How does a binder fit a surface where oily side chains lie among acidic and polar ones? That is the problem posed by this mostly helical site on an HPt domain-containing protein from Desulfovibrionaceae.

Target sequence: MLRDISRRYFADEFELNEPDVEELIQEALTTLAKGIEKLEQCFDQGHEAAELKEIAHALKGNLLNMGLPDQAQKALDVEDELEQDRELARSHFLALKRELENF

Starting nanobody: QVQLVESGGGLVQAGGSLRLSCAASGFILDYGITAWYRQAPGKEREWVAAILRFVNFTRYADSVKGRFTISRDNAKNTVYLQMNSLKPEDTAVYYCNVRRLTLSYEIEDYWGQGTQVTVSA

A model of the two together, with the target as the first chain:
Amino acid sequence: MLRDISRRYFADEFELNEPDVEELIQEALTTLAKGIEKLEQCFDQGHEAAELKEIAHALKGNLLNMGLPDQAQKALDVEDELEQDRELARSHFLALKRELENF
Amino acid sequence: QVQLVESGGGLVQAGGSLRLSCAASGFILDYGITAWYRQAPGKEREWVAAILRFVNFTRYADSVKGRFTISRDNAKNTVYLQMNSLKPEDTAVYYCNVRRLTLSYEIEDYWGQGTQVTVSA
């Protein structure tokens, strides 16, 4: 489960007790959800690729901070594809979003 | 070439304040965990404070809560530790540490050379 992977990463790398790990998980999930919502809204509204790339780049960093490099790679794929194939980037973003909903 | 350089240490009387800086070069502090550690003579290195970008999360060791504040200046690629109400037991070498997980599942772990803080009674 992605939550368990992230929880273990925070515990191991931050040397935090269980209540602090749980607080960090909740803060991280809130930040992640906001970033996903913003990127989806900007896709829907036809915003410029540069703005979409900034949001995807931030998602990648957030996912790495949560100990989720496989999901972070998918955010990087979205970031890299935005200038060349917006529809492919959107498709990859929606797949990433679905994967993160099972968190 | 990745480097972390601490500065701002010195001698101060109890009750005084110091501000430590950790400046990064050779990479941008755009994700990862930045932490301050300290080591007094003859003791093990101990964690002091940490800041995580993107989730607005900071955390402090019990011994420094309410007295120390960690913060970040993205434009200067620098993390700070504001130390108030200093006590003799805060005397130590303070180290900056950055940890980052890579896309290849590797932990990057960088340390500065340290800056001395001496608090006299």

All structures and outcomes here are computed predictions, and none has been checked by experiment. Numbering is sequential along each chain, without an antibody scheme. Each step changes the incumbent, the best design so far.

Compare the I33L variant with the starting nanobody: which binds more tightly?

Result: The variant is predicted to, and becomes the incumbent. In CDR1, both isoleucine and leucine rest against target F14, though leucine's different branching may fit the ring better. Binder R99 also gains contact with target E13 and a salt bridge to E15.

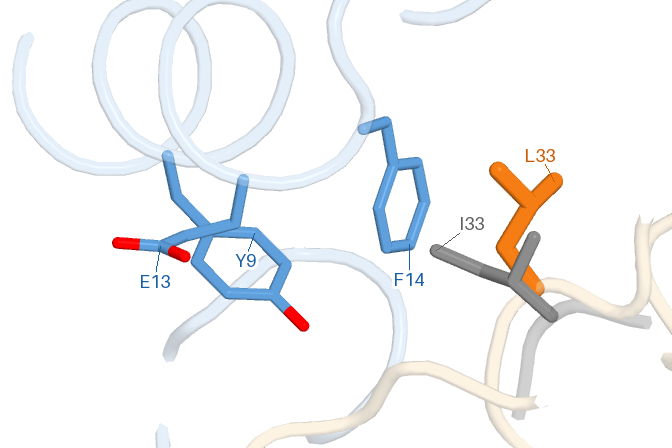
I33L beside target Y9, E13 and F14, with the old side chain gray, the new one orange and target residues blue. Dashes in these pictures mark polar contacts in a single prediction; the description keeps to bonds found in a majority of the models.

Evaluate L33I with Y105W: better binder, worse binder, or equivalent?

Result: A worse binder by prediction, so the incumbent stays. In CDR3, tryptophan keeps tyrosine's contacts with target P69 and D70, hydrogen bond included, and reaches I5. Binder R53 loses its backbone hydrogen bond to target N65. Undoing the previous step could explain the decline, leaving tryptophan's effect uncertain.

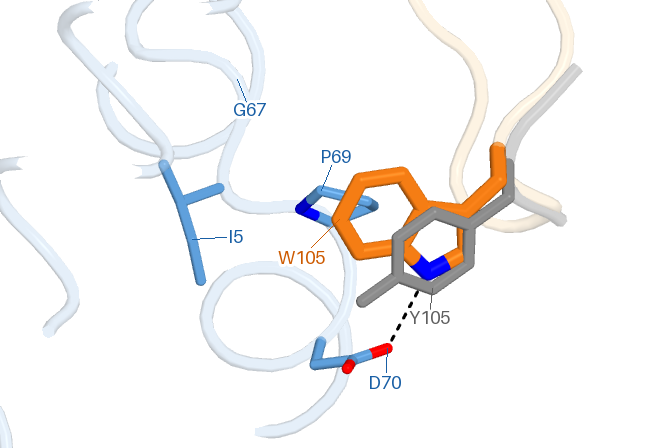
Y105W beside target I5, P69 and D70.

Where does R99I belong: stronger binder, weaker binder, or no change?

Result: No appreciable change is predicted, and R99 stays. This CDR3 arginine hydrogen-bonds to the backbone of target E13 and pairs with E15. Isoleucine instead lies against E13 and F14, so nonpolar contact may offset the lost polar bonds.

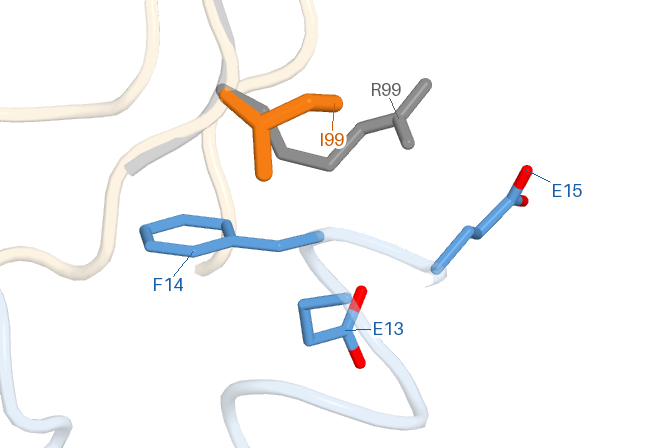
R99I beside target E13, F14 and E15.

Could G32N with F54Y boost affinity for the target?

Result: No, the pair is predicted to reduce binding and is dropped. Binder G32's backbone hydrogen bond to target N65 gives way to a glancing contact. In CDR2, Y54 keeps the ring's contacts with target A58, G61 and N62 and adds a hydrogen bond to H57. The lost backbone bond is a plausible cause, though neither change is tested alone.

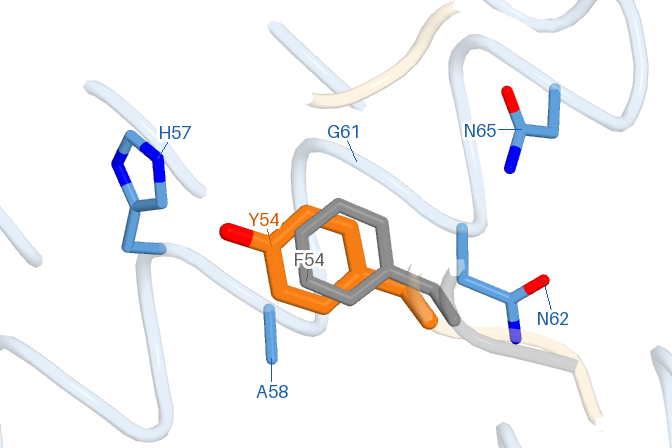
F54Y beside target H57, A58, G61 and N62.

Would T102N make the nanobody bind any differently from the incumbent?

Result: No, predicted binding is essentially the same, and T102 stays. Either side chain only grazes target L64 and P69, so this CDR3 position probably contributes little.

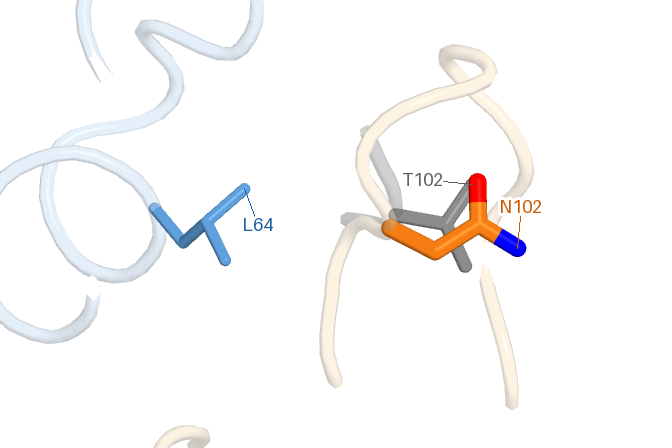
T102N beside target L64.

Compare the R53I variant with the incumbent: which holds the target more tightly?

Result: The variant is expected to, and R53I is carried forward. This CDR2 residue hydrogen-bonds to target N65 through its backbone, which isoleucine does too. Binder R99 loses its salt bridge to target E15. The contacts do not explain the gain.

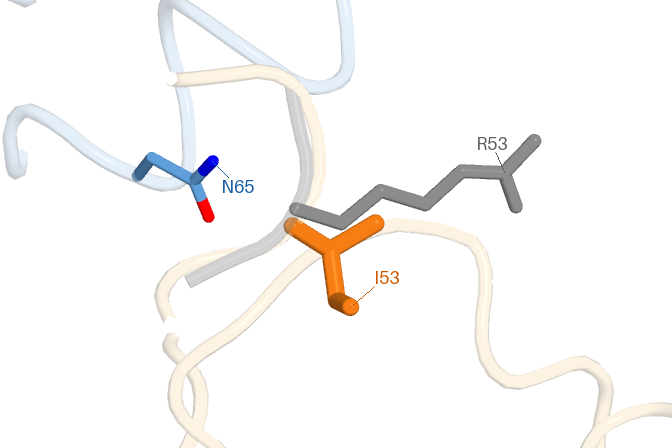
R53I beside target N65.

Evaluate R99Y with L101P: better, worse, or equivalent?

Result: A far worse binder in the prediction, and both changes are discarded. In CDR3, L101 nestles against target Y9, G67 and P69, whereas proline meets Y9 and L64. Y99 still hydrogen-bonds to target E13, but binder I107 loses contact with that glutamate. Proline's constrained backbone may reshape the loop, although tyrosine could share the blame.

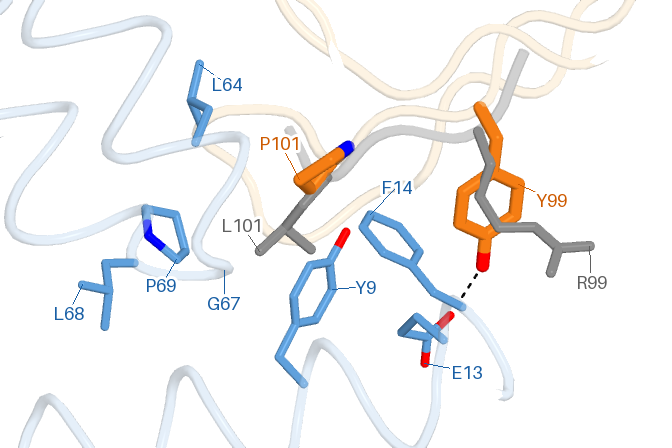
R99Y and L101P beside target Y9, E13, L64 and P69.

Which bin fits V55E with L103D: stronger, weaker, or no change?

Result: Much weaker, as modelled, so the incumbent stands. Binder position 55 trades target E27 and A28 for contact with T31 and hydrogen bonds to N62 and N65. Position 103 gives up target L64, A72 and Q73 for a salt bridge to K60. Binder L52 also loses target F14 and L24. The new polar bonds probably cannot repay the lost packing and the cost of stripping water from the carboxylates.

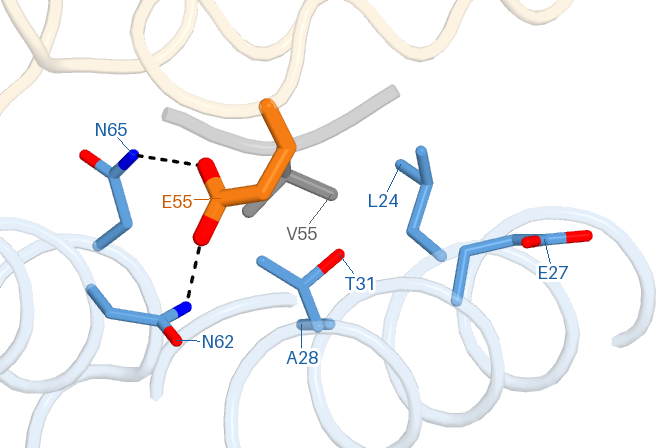
V55E beside target E27, A28, T31, N62 and N65.

Could L33P strengthen binding?

Result: No, it is predicted to reduce binding sharply, and L33 stays. Proline still touches target F14, but binder D30 loses its hydrogen bond to target H57. Despite new contacts elsewhere, a rigid residue with no backbone NH may distort CDR1.

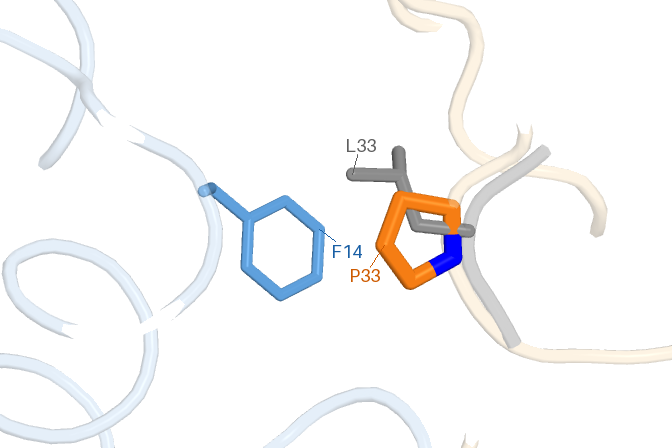
L33P beside target F14.

Would L52R with Y105F leave the nanobody binding any differently?

Result: Yes, far more weakly by prediction, so neither is kept. Arginine loses leucine's contact with target F14, while reaching F10, pairing with E13 and hydrogen-bonding to the N65 backbone. F105 remains against target P69 and D70 but lacks the hydroxyl that bonds to D70. A charge in largely oily surroundings may be costly, but this step cannot separate the changes.

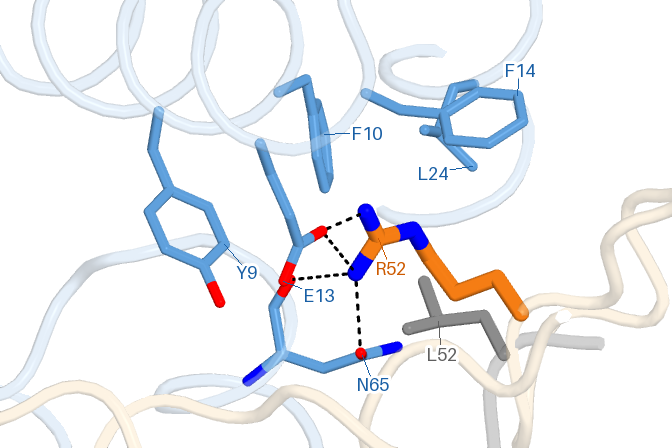
L52R beside target F10, E13, F14, L24 and N65.

Compare the Y105E variant with the incumbent: which binds more tightly?

Result: Neither; they look equivalent in the prediction, and Y105 stays. Glutamate keeps contact with target P69 but loses the hydrogen bond to D70 and puts a like charge beside it. That bond seems dispensable, which points toward L52R as the main trouble in the previous step.

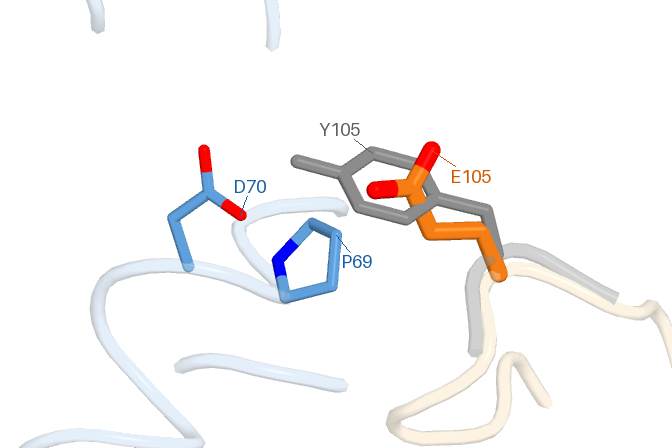
Y105E beside target P69 and D70.

Evaluate T34V with F54G: is the binder better, worse, or equivalent?

Result: Better, as computed, and both changes join the incumbent. Binder position 34, in CDR1, has no lasting target contact before or after. Glycine at 54 gives up the ring's contacts with target A58 and G61 and merely brushes T31. The contacts do not explain the gain; a freer CDR2 turn or better internal packing by valine might.

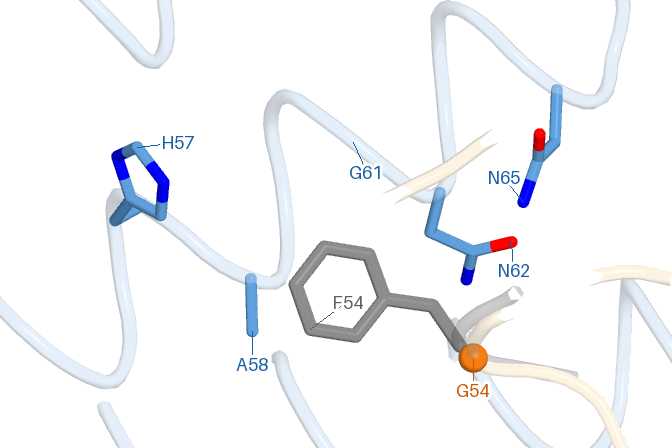
F54G beside target A58, G61 and N62.

How does N56Y with R59K sort: stronger, weaker, or no change?

Result: No real change is expected, and the pair is set aside. Binder position 56 stays at the fringe, skimming target E27. Lysine preserves arginine's salt bridges to target D20 and E23, suggesting that either positive side chain suits this acidic patch.

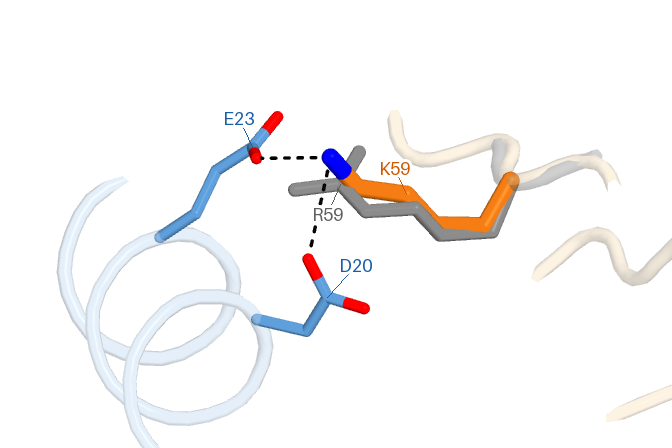
R59K beside target D20 and E23.

Could L52H raise the nanobody's affinity?

Result: No, predicted binding falls, and L52 stays. Histidine keeps the contacts with target F14 and L24 but loses N65. As with arginine here, a more polar side chain seems to suit these oily neighbours less well than leucine.

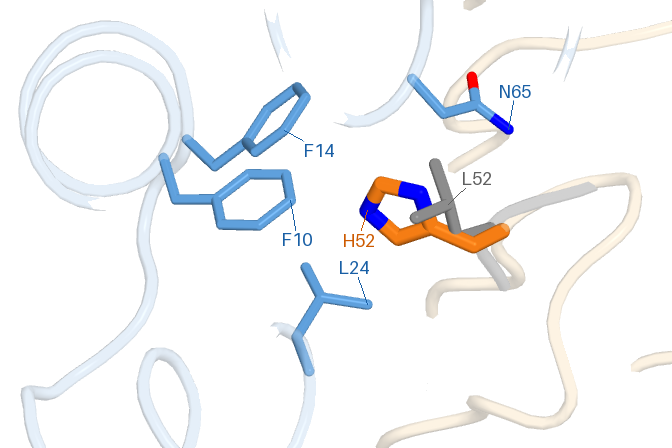
L52H beside target F14, L24 and N65.

Would Y31F alter how tightly the nanobody binds?

Result: No, modelled binding is about level, so Y31 remains. Either CDR1 ring lies against target G61, L64 and N65, suggesting that the hydroxyl adds little.

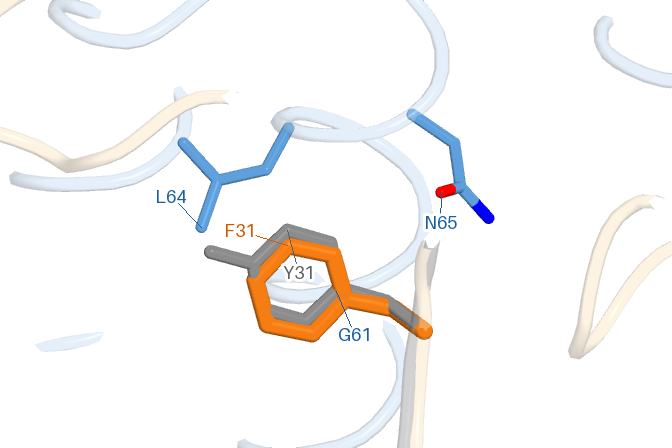
Y31F beside target G61, L64 and N65.

Compare the variant carrying Y31Q and I107L with the incumbent: which binds more tightly?

Result: The incumbent is predicted to, and it stays. Glutamine keeps contact with target G61 and L64 but loses N65, while leucine in CDR3 touches target E13 as isoleucine does. Binder R99 loses its salt bridge to that glutamate. A flexible amide may be a poor substitute for a broad ring, though this step alone cannot assign the loss.

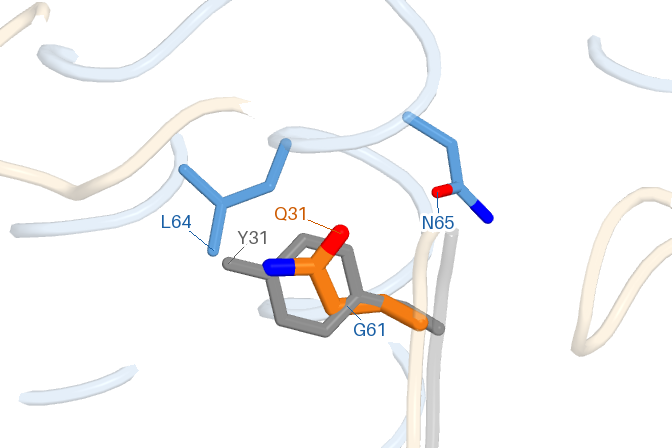
Y31Q beside target G61, L64 and N65.

Evaluate I107L alone: better, worse, or equivalent?

Result: Equivalent by prediction, and I107 stays. Contact with target E13 persists, while binder R99 shifts its salt bridge from target E13 to E15. This implicates Y31Q in the previous decline.

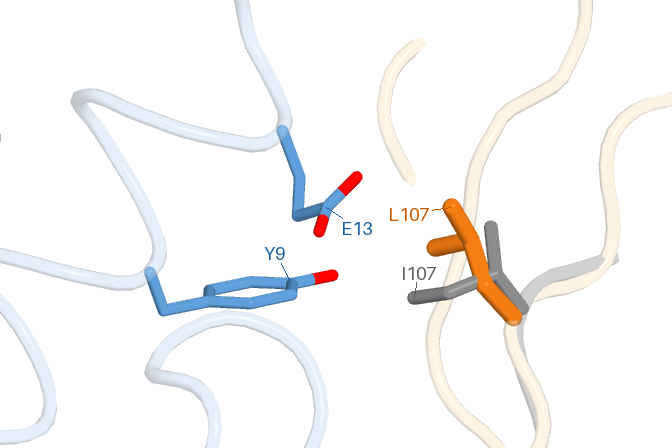
I107L beside target Y9 and E13.

Where does I107Y fall: stronger binder, weaker binder, or no change?

Result: No clear change is predicted, so the incumbent holds. Tyrosine keeps contact with target E13 and adds Y9, and binder R99 again switches to target E15. The larger side chain appears to fit without adding benefit.

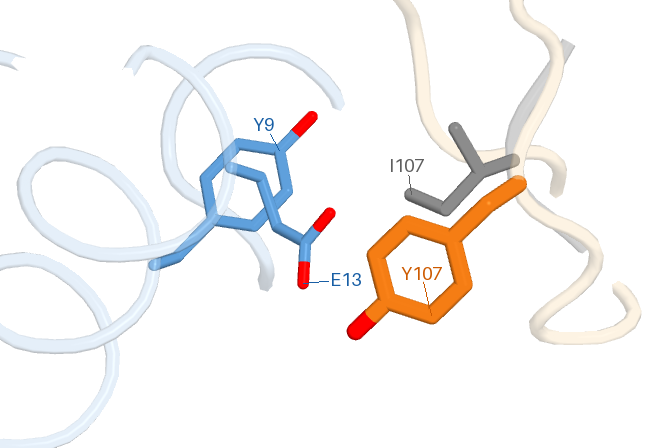
I107Y beside target Y9 and E13.

Which design comes out best overall? The nanobody carrying I33L, T34V, R53I and F54G, which is predicted to bind far better than the start, with a confidently modelled interface.

Final sequence: QVQLVESGGGLVQAGGSLRLSCAASGFILDYGLVAWYRQAPGKEREWVAAILIGVNFTRYADSVKGRFTISRDNAKNTVYLQMNSLKPEDTAVYYCNVRRLTLSYEIEDYWGQGTQVTVSA

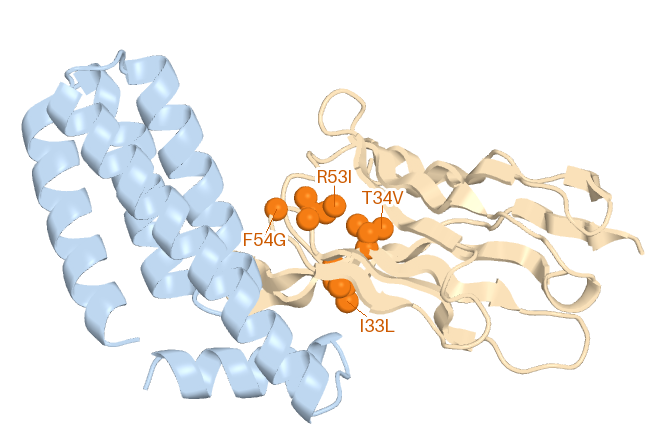
The whole final complex, with the target pale blue, the binder pale orange and side chains that differ from the start as orange spheres.

What does this target want from a binder? The predictions favor leucine at binder positions 33 and 52 against target F14, and an aromatic ring at binder 31 over target G61, L64 and N65. They favor designs that keep backbone hydrogen bonds from binder G32 and I53 to target N65, and nonpolar contact from binder L101 and L103 around target P69 and L64. Arginine or lysine at binder 59 serves target D20 and E23. Isoleucine is preferred to arginine at binder 53, and V34 with G54 is favored as a pair.

Binder positions 99, 102, 105 and 107 tolerate the single changes tried. The predictions argue against proline at 33, polar or charged residues at 52 and probably glutamine at 31. On the evidence of paired changes only, they also discourage asparagine at 32, proline at 101 and acids at 55 and 103, even when the design gains polar bonds.